# A nanobody against a mycobacterial DUF3060 protein

A loop tryptophan, among glycines and small polar residues, was the landmark of this site on a DUF3060 domain-containing protein from Mycobacteriaceae.

Target: MNWTTVAGALATCVVTIAVTPAAPPPAAHAKNGDTHVTGQGLEQTLDCNESTLIVNGTSNIVTAKGTCWAVTVMGSSNTVVADTVVNDITVYGWDATVFYKNGDPFIWDRGRELGMVNRIQRVGP

Starting nanobody: QVQLQESGGGLVQPGGSLRLSCIASGRVSDIYDVGWFRQVPGKERTFVSGISWDGDSTYYVNSVKGRFTISRDRAKNTVYLQMNSLKPEDTAVYYCAAYDIGTYEYYWGQGTQVTVSS

Predicted starting complex, target first:
């Protein structure tokens, strides 16, 4: 039995190195903690308020207004429509849809590494 | 934790049918979805089909649409994959995986071999 410790993989985003810019990060790098949406079939509109939005579960639809520091989607068939995402969009699982209007986040489709299909796409304002 | 056991694999001729079962046991209350995956030796595992645990949402990759049907029996904590019109290209080890919302992890079965050959 060969176990892949995917769940034991580093829970922290390891972007520790790429900080050589002349200017310090703006205040938008300060996270206001996490905003969680966890459930099945929930539909919510919320202000991200510079937090990390974490959507977990199945078939949830989240409209995230304002600025999200990051968006993390787990489970399946979840939909996120975000105004602005700054740092990253990270998706686990399958059949997720993440639309974002502004920002230049790093896109990491971790579900695709397991053969799953997700849609992460910038959309027009 | 959740334990999964697949069954129903076997040898079948092209055009034939098989029905795979994935039985969930242990802490099943936090399962939110179940998927079927398949793996050919020497290649990466690929997604085949998924179903929400408590809803009627289903998903199929294009190569199996119209031929495979995923369904569930809540009373038996079992997810089925009915595979019709089987082709040699469907030959693989089939795994089920359940997403546990409480632990944020996918739990995998041991796999069942499906072989489609003359």
């Amino acid at each position: 039995m060969n176990w892949t410790t995917v769940a034991g993989a580093l829970a922290t985003c390891v972007v520790t190195i790429a900080v050589t810019p002349a200017a310090p990060p703006p205040a938008a790098h300060a996270k206001n903690g996490d905003t969680h949406v966890t459930g099945q079939g929930l539909e919510q509109t919320l202000d991200c308020n510079e937090s990390t939005l974490i959507v977990n579960g199945t078939s949830n639809i989240v409209t995230a207004k304002g600025t999200c520091w990051a968006v993390t989607v787990m489970g399946s068939s979840n939909t996120v429509v975000a105004d602005t995402v700054v740092n990253d969009i990270t998706v686990y699982g399958w059949d997720a849809t993440v639309f974002y209007k502004n920002g230049d986040p790093f896109i990491w489709d971790r579900g695709r590494e397991l053969g799953m299909v997700n849609r992460i796409q910038r959309v027009g304002p | 934790q959740v334990q999964l056991q697949e069954s129903g694999g076997g040898l079948v001729q092209p055009g034939g049918s098989l029905r795979l079962s994935c039985i969930a046991s242990g802490r099943v209350s936090d399962i939110y979805d179940v998927g079927w995956f398949r793996q050919v030796p020497g290649k990466e595992r690929t997604f085949v089909s998924g179903i929400s645990w408590d809803g009627d949402s289903t998903y199929y990759v294009n190569s199996v649409k119209g031929r495979f049907t995923i369904s569930r029996d809540r009373a038996k904590n079992t997810v089925y994959l009915q595979m019709n019109s089987l082709k040699p290209e469907d030959t693989a080890v089939y795994y089920c995986a359940a997403y546990d919302i409480g632990t944020y992890e996918y739990y995998w079965g041991q796999g069942t071999q499906v072989t489609v050959s003359s």

Every structure and outcome here reflects a computed view of the interface, not an experiment. Numbering runs sequentially along each chain, without an antibody scheme.

At the start, the binder's F37, F47 and Y106 gathered around target W94 and M116. CDR1 lay against target Q40, T58 and S76, and CDR3 covered target T38, N56 and M74.

## The CDRs around target W94, T58 and M74

Step 1, D33I, replaced a CDR1 aspartate that hydrogen-bonded to target T58 and S76 and rested against W94. The variant was predicted to bind worse. It had no reliable placement, probably because isoleucine cannot supply those hydrogen bonds.

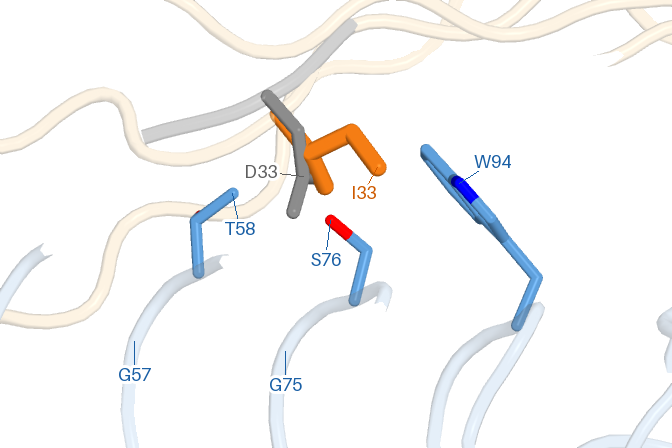
D33I overlaid on the earlier pose near target T58, S76 and W94, with the old side chain gray, the new orange and target residues blue. The close-ups each come from a single predicted structure, whose polar contacts are dashed; some don't hold up in repeat predictions, and the text doesn't count them.

Step 2 was V34I/G35Y/Y106T. Binder V34 and G35 grazed target W94, while Y106 lay against W94 and M116. The combination was inferior by the score. Its pose was uncertain, and no single substitution could be blamed.

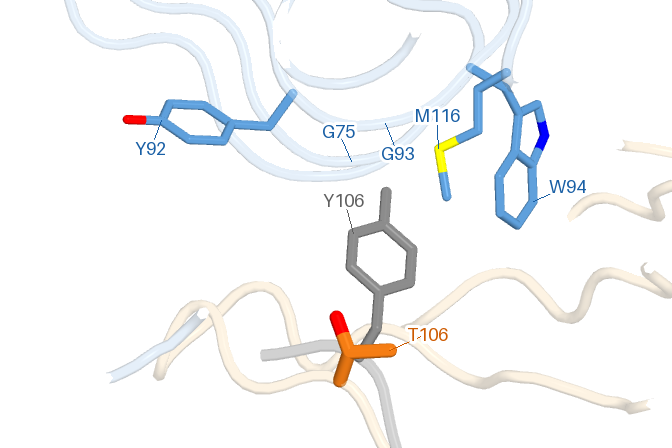
Y106T overlaid on the earlier pose, beside target W94 and M116.

In step 3, S52R changed a CDR2 serine that just reached target T58. Predicted binding was worse. No dependable pose emerged; arginine may have been too long for the space.

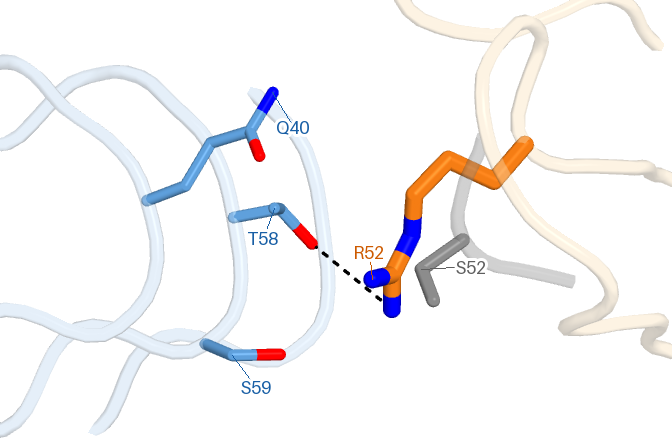
S52R near target Q40, T58 and S59.

Step 4, G35V/E105W/Y106I, altered the glycine near target W94, a glutamate without a steady partner, and the tyrosine on target W94 and M116. It scored as inferior. The binder could not be placed reliably, leaving the cause unresolved.

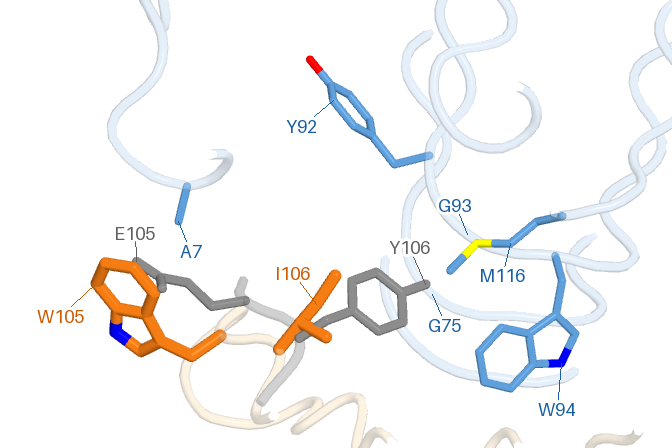
Y106I and E105W overlaid on the earlier pose, with target A7, W94 and M116.

Step 5, Y104F, took the hydroxyl from a CDR3 ring lying on target N56 and M74. The score was about level, and tyrosine stayed. Phenylalanine kept the same contacts, suggesting that the hydroxyl added little.

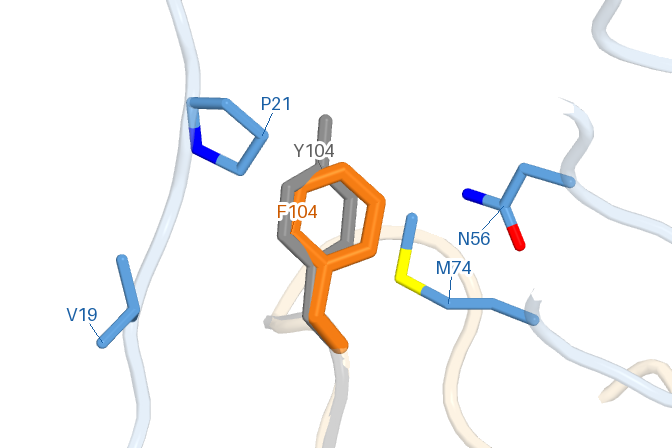
Y104F by target N56 and M74, with the old binder overlaid on the new pose.

Step 6 made Y106I alone, at the ring touching target W94 and M116. This design was predicted to bind worse. Its placement was unsettled, as with both earlier variants here, so the patch may prefer a broad aromatic face to a short, branched side chain.

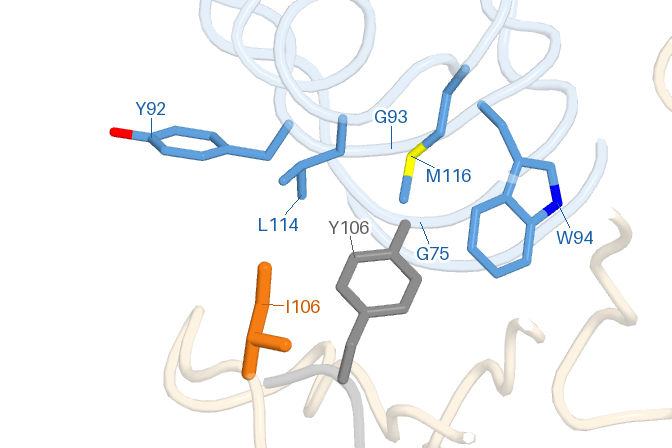
Y106I near target Y92, W94 and M116.

## CDR2 and CDR1, from target Q40 to D95

Step 7, D54S, replaced a CDR2 aspartate that only brushed target Q40. It was far superior by the score and became the best design so far. S54 hydrogen-bonded to target Q40, while binder Y104 lost contact with target N56. A small neutral hydroxyl probably suited the glutamine amide better than the carboxylate had.

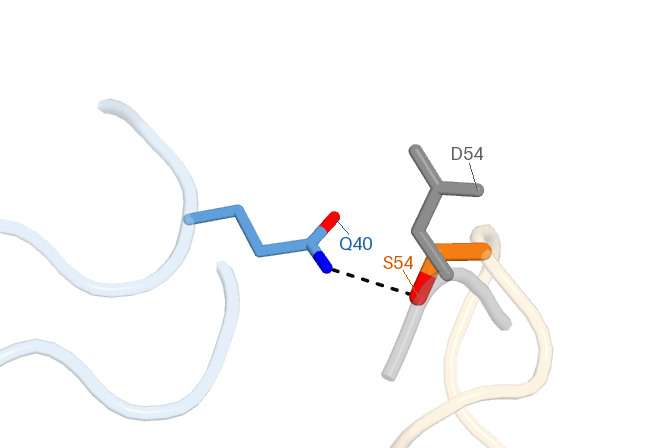
D54S beside target Q40.

Step 8 added Y32Q/I51L/Y59F. Binder Y32 rested on target G57, I51 skimmed target W94, and Y59 lay against target W94 and D95. The result was inferior by the score. Those contacts survived and Q32 gained a hydrogen bond to target T58, but the pose moved. An extra hydrogen bond did not guarantee a better prediction.

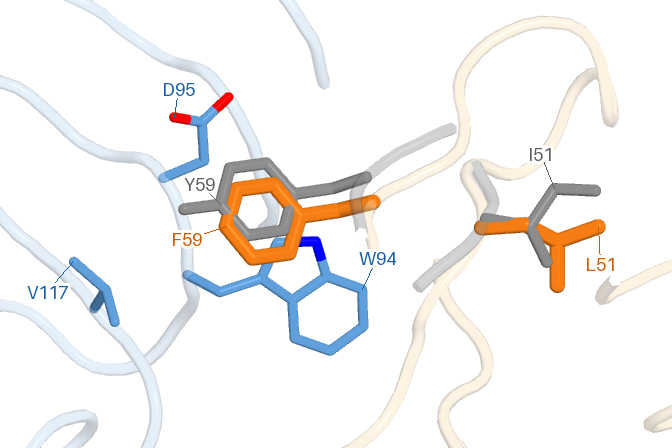
Y59F and I51L with target W94, D95 and V117.

In step 9, I51W enlarged a residue in marginal contact with target W94. Binding was predicted to be worse. The new tryptophan hardly reached W94 either, and the binder shifted, bringing S54 against target Q40. The bulk may have disturbed the base of CDR2.

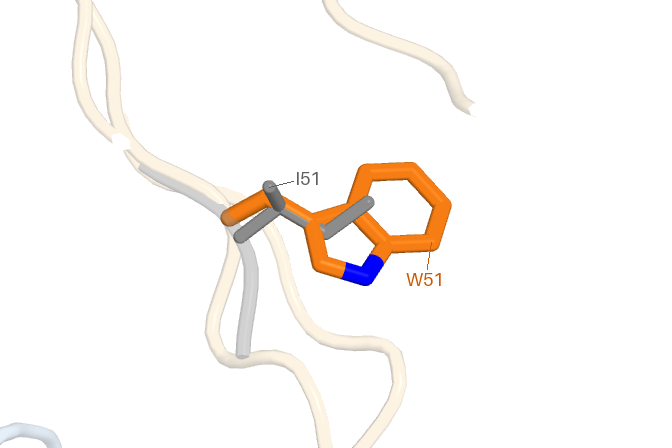
I51W, with no target residue near enough to draw.

Step 10, V34M, changed another residue at the fringe of target W94. It proved inferior by the score. Methionine stayed peripheral, the pose moved, and binder S54 lost its hydrogen bond to target Q40. Position 34 may act indirectly, by supporting the loops.

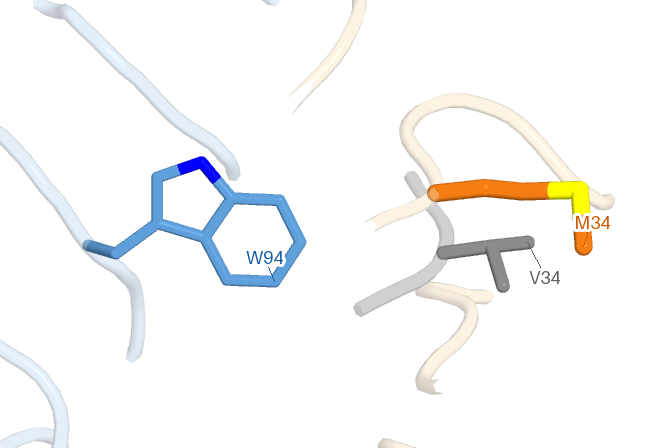
V34M near target W94.

Step 11, Y59L, exchanged the CDR2 ring on target W94 and D95 for an aliphatic chain. Predicted binding was far worse. Leucine kept the D95 contact but lost W94, suggesting that an aromatic ring was needed to reach the indole.

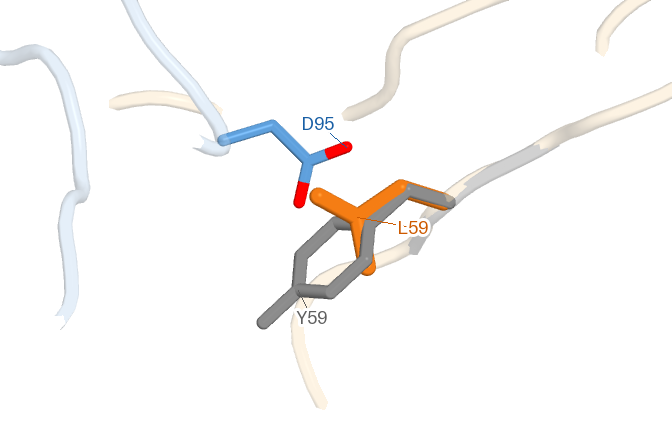
Y59L by target D95, with the old binder overlaid on the new pose.

## Target N56 and the surface toward W94

Step 12, Y99N, replaced a CDR3 tyrosine that hydrogen-bonded to target N56 and sat against G75. The variant was far inferior by the score. It lacked a trustworthy pose; asparagine can form hydrogen bonds, but probably had neither the reach nor the surface required.

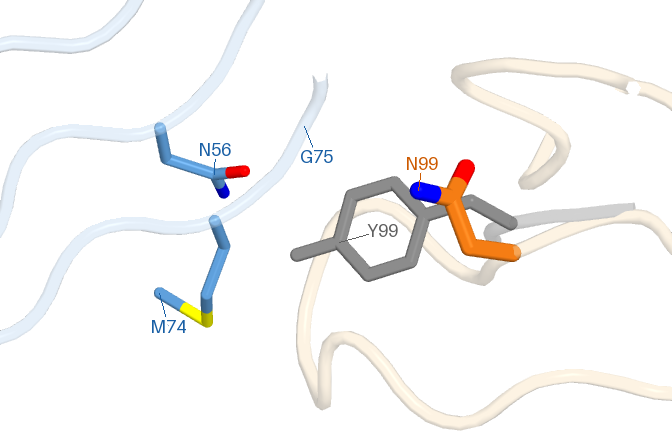
Y99N overlaid on the earlier pose, with target N56, M74 and G75.

Step 13 was S52D/Y99T/I101L. Binder S52 touched target T58, Y99 engaged target N56 and G75, and I101 leaned on target N56. The design was predicted to bind far worse. No reliable pose resulted. Losing Y99 plausibly contributed, although the substitutions were not separated.

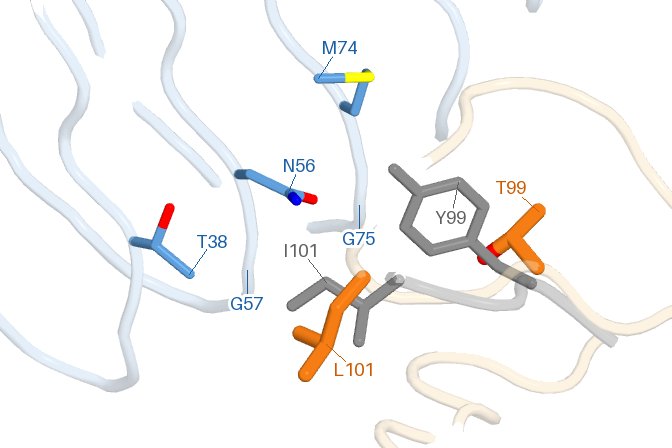
I101L and Y99T overlaid on the earlier pose, near target T38, N56 and M74.

Step 14, Y99F, kept the ring on target G75 but removed the hydroxyl available to target N56. It was inferior by the score. F99 settled on target M74 and Y92 in a shifted pose, where binder Y32 met target N56 and binder Y104 met target Y92. Binder D33 lost hydrogen bonds to target T58 and S76. The hydroxyl therefore seemed to hold the wider interface in register.

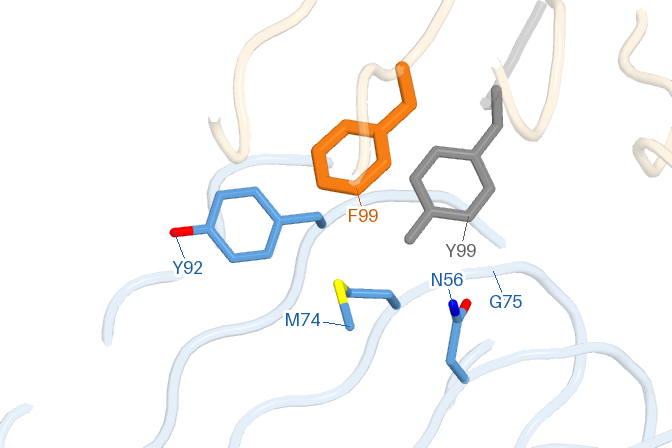
Y99F among target N56, M74, G75 and Y92.

In step 15, G35I added a side chain where glycine had scarcely touched target W94. Far worse binding was predicted. As with the combinations containing tyrosine or valine here, the pose was uncertain, perhaps because there was no room for bulk.

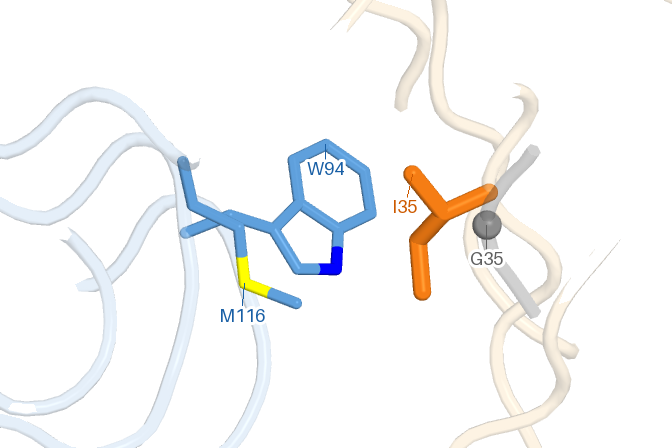
G35I near target W94 and M116.

## The loops facing target T58 and D95

Step 16, G55I, replaced a CDR2 glycine with no stable target contact. The variant was predicted to bind far better, and I55 was carried forward with S54. Isoleucine settled against target T58, while binder Y32 and Y104 regained contact with target G39 and N56, respectively. Covering the nonpolar part of the threonine probably extended the interface.

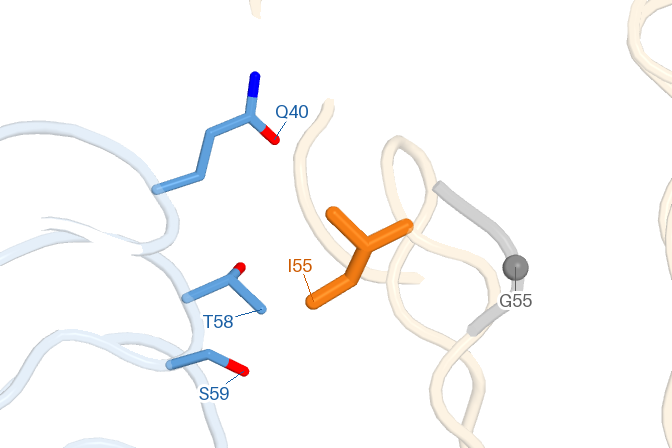
G55I by target Q40, T58 and S59, with the old binder overlaid on the new pose.

Step 17 was Y32N/D56G/E105D. Binder Y32 lay on target G39, Q40 and G57; the acidic residues had no steady partners. The combination was superior by the score and was kept. N32 hydrogen-bonded to target Q40, T58 and the G57 backbone, while binder G56 and D105 made no lasting contacts. Binder S52 gained contact with target T58, and Y104 left target N56. A compact amide plausibly suited this polar patch, but its contribution was not isolated.

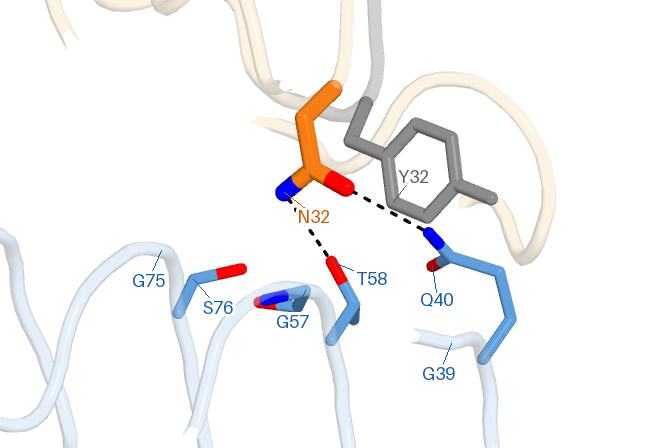
Y32N among target Q40, G57 and T58.

Step 18 made Y59F alone, where tyrosine now touched target W94, D95 and V117. Predicted binding was essentially unchanged, and tyrosine was retained. Phenylalanine preserved that packing, although binder D33 lost its hydrogen bond to target T58. Together with Y59L, this suggested that the ring mattered more than its hydroxyl.

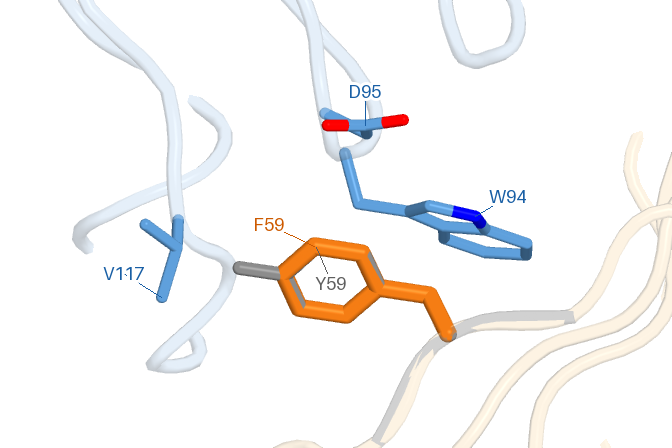
Y59F by target W94, D95 and V117, with the old binder overlaid on the new pose.

## The whole interface

The best design overall carried Y32N/D54S/G55I/D56G/E105D. It was far superior to the start by the score, and its interface was modelled with confidence.

Final nanobody: QVQLQESGGGLVQPGGSLRLSCIASGRVSDINDVGWFRQVPGKERTFVSGISWSIGSTYYVNSVKGRFTISRDRAKNTVYLQMNSLKPEDTAVYYCAAYDIGTYDYYWGQGTQVTVSS

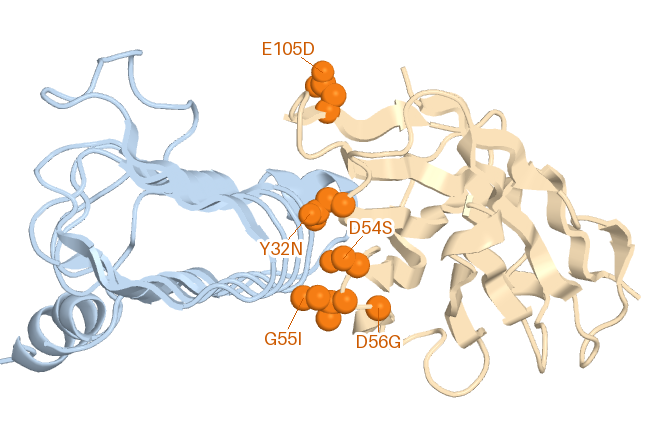
The final complex, with the target pale blue, the binder pale orange and side chains differing from the start as orange spheres.

The predictions favored aromatic cover around target W94, L114 and M116. Binder position 59 accepted tyrosine or phenylalanine, and 106 preferred tyrosine to isoleucine. Framework F37, F47 and W108 completed this surface but were never varied. On the target strands, binder Y99 appeared to need both its ring and its hydroxyl, with I101 alongside, whereas either ring served at 104.

Around target Q40, T58 and S76, the predictions favored compact hydrogen-bonding residues in the binder, namely D33 and, less certainly, N32, with a hydrophobic I55 nearby. Serine was strongly preferred to aspartate at 54, although its hydrogen bond was not among the final contacts.

They disfavored added bulk at binder positions 34, 35, 51 and 52, aliphatic replacements at 59 and 106, and removal of the hydrogen-bonding groups at 33 and 99.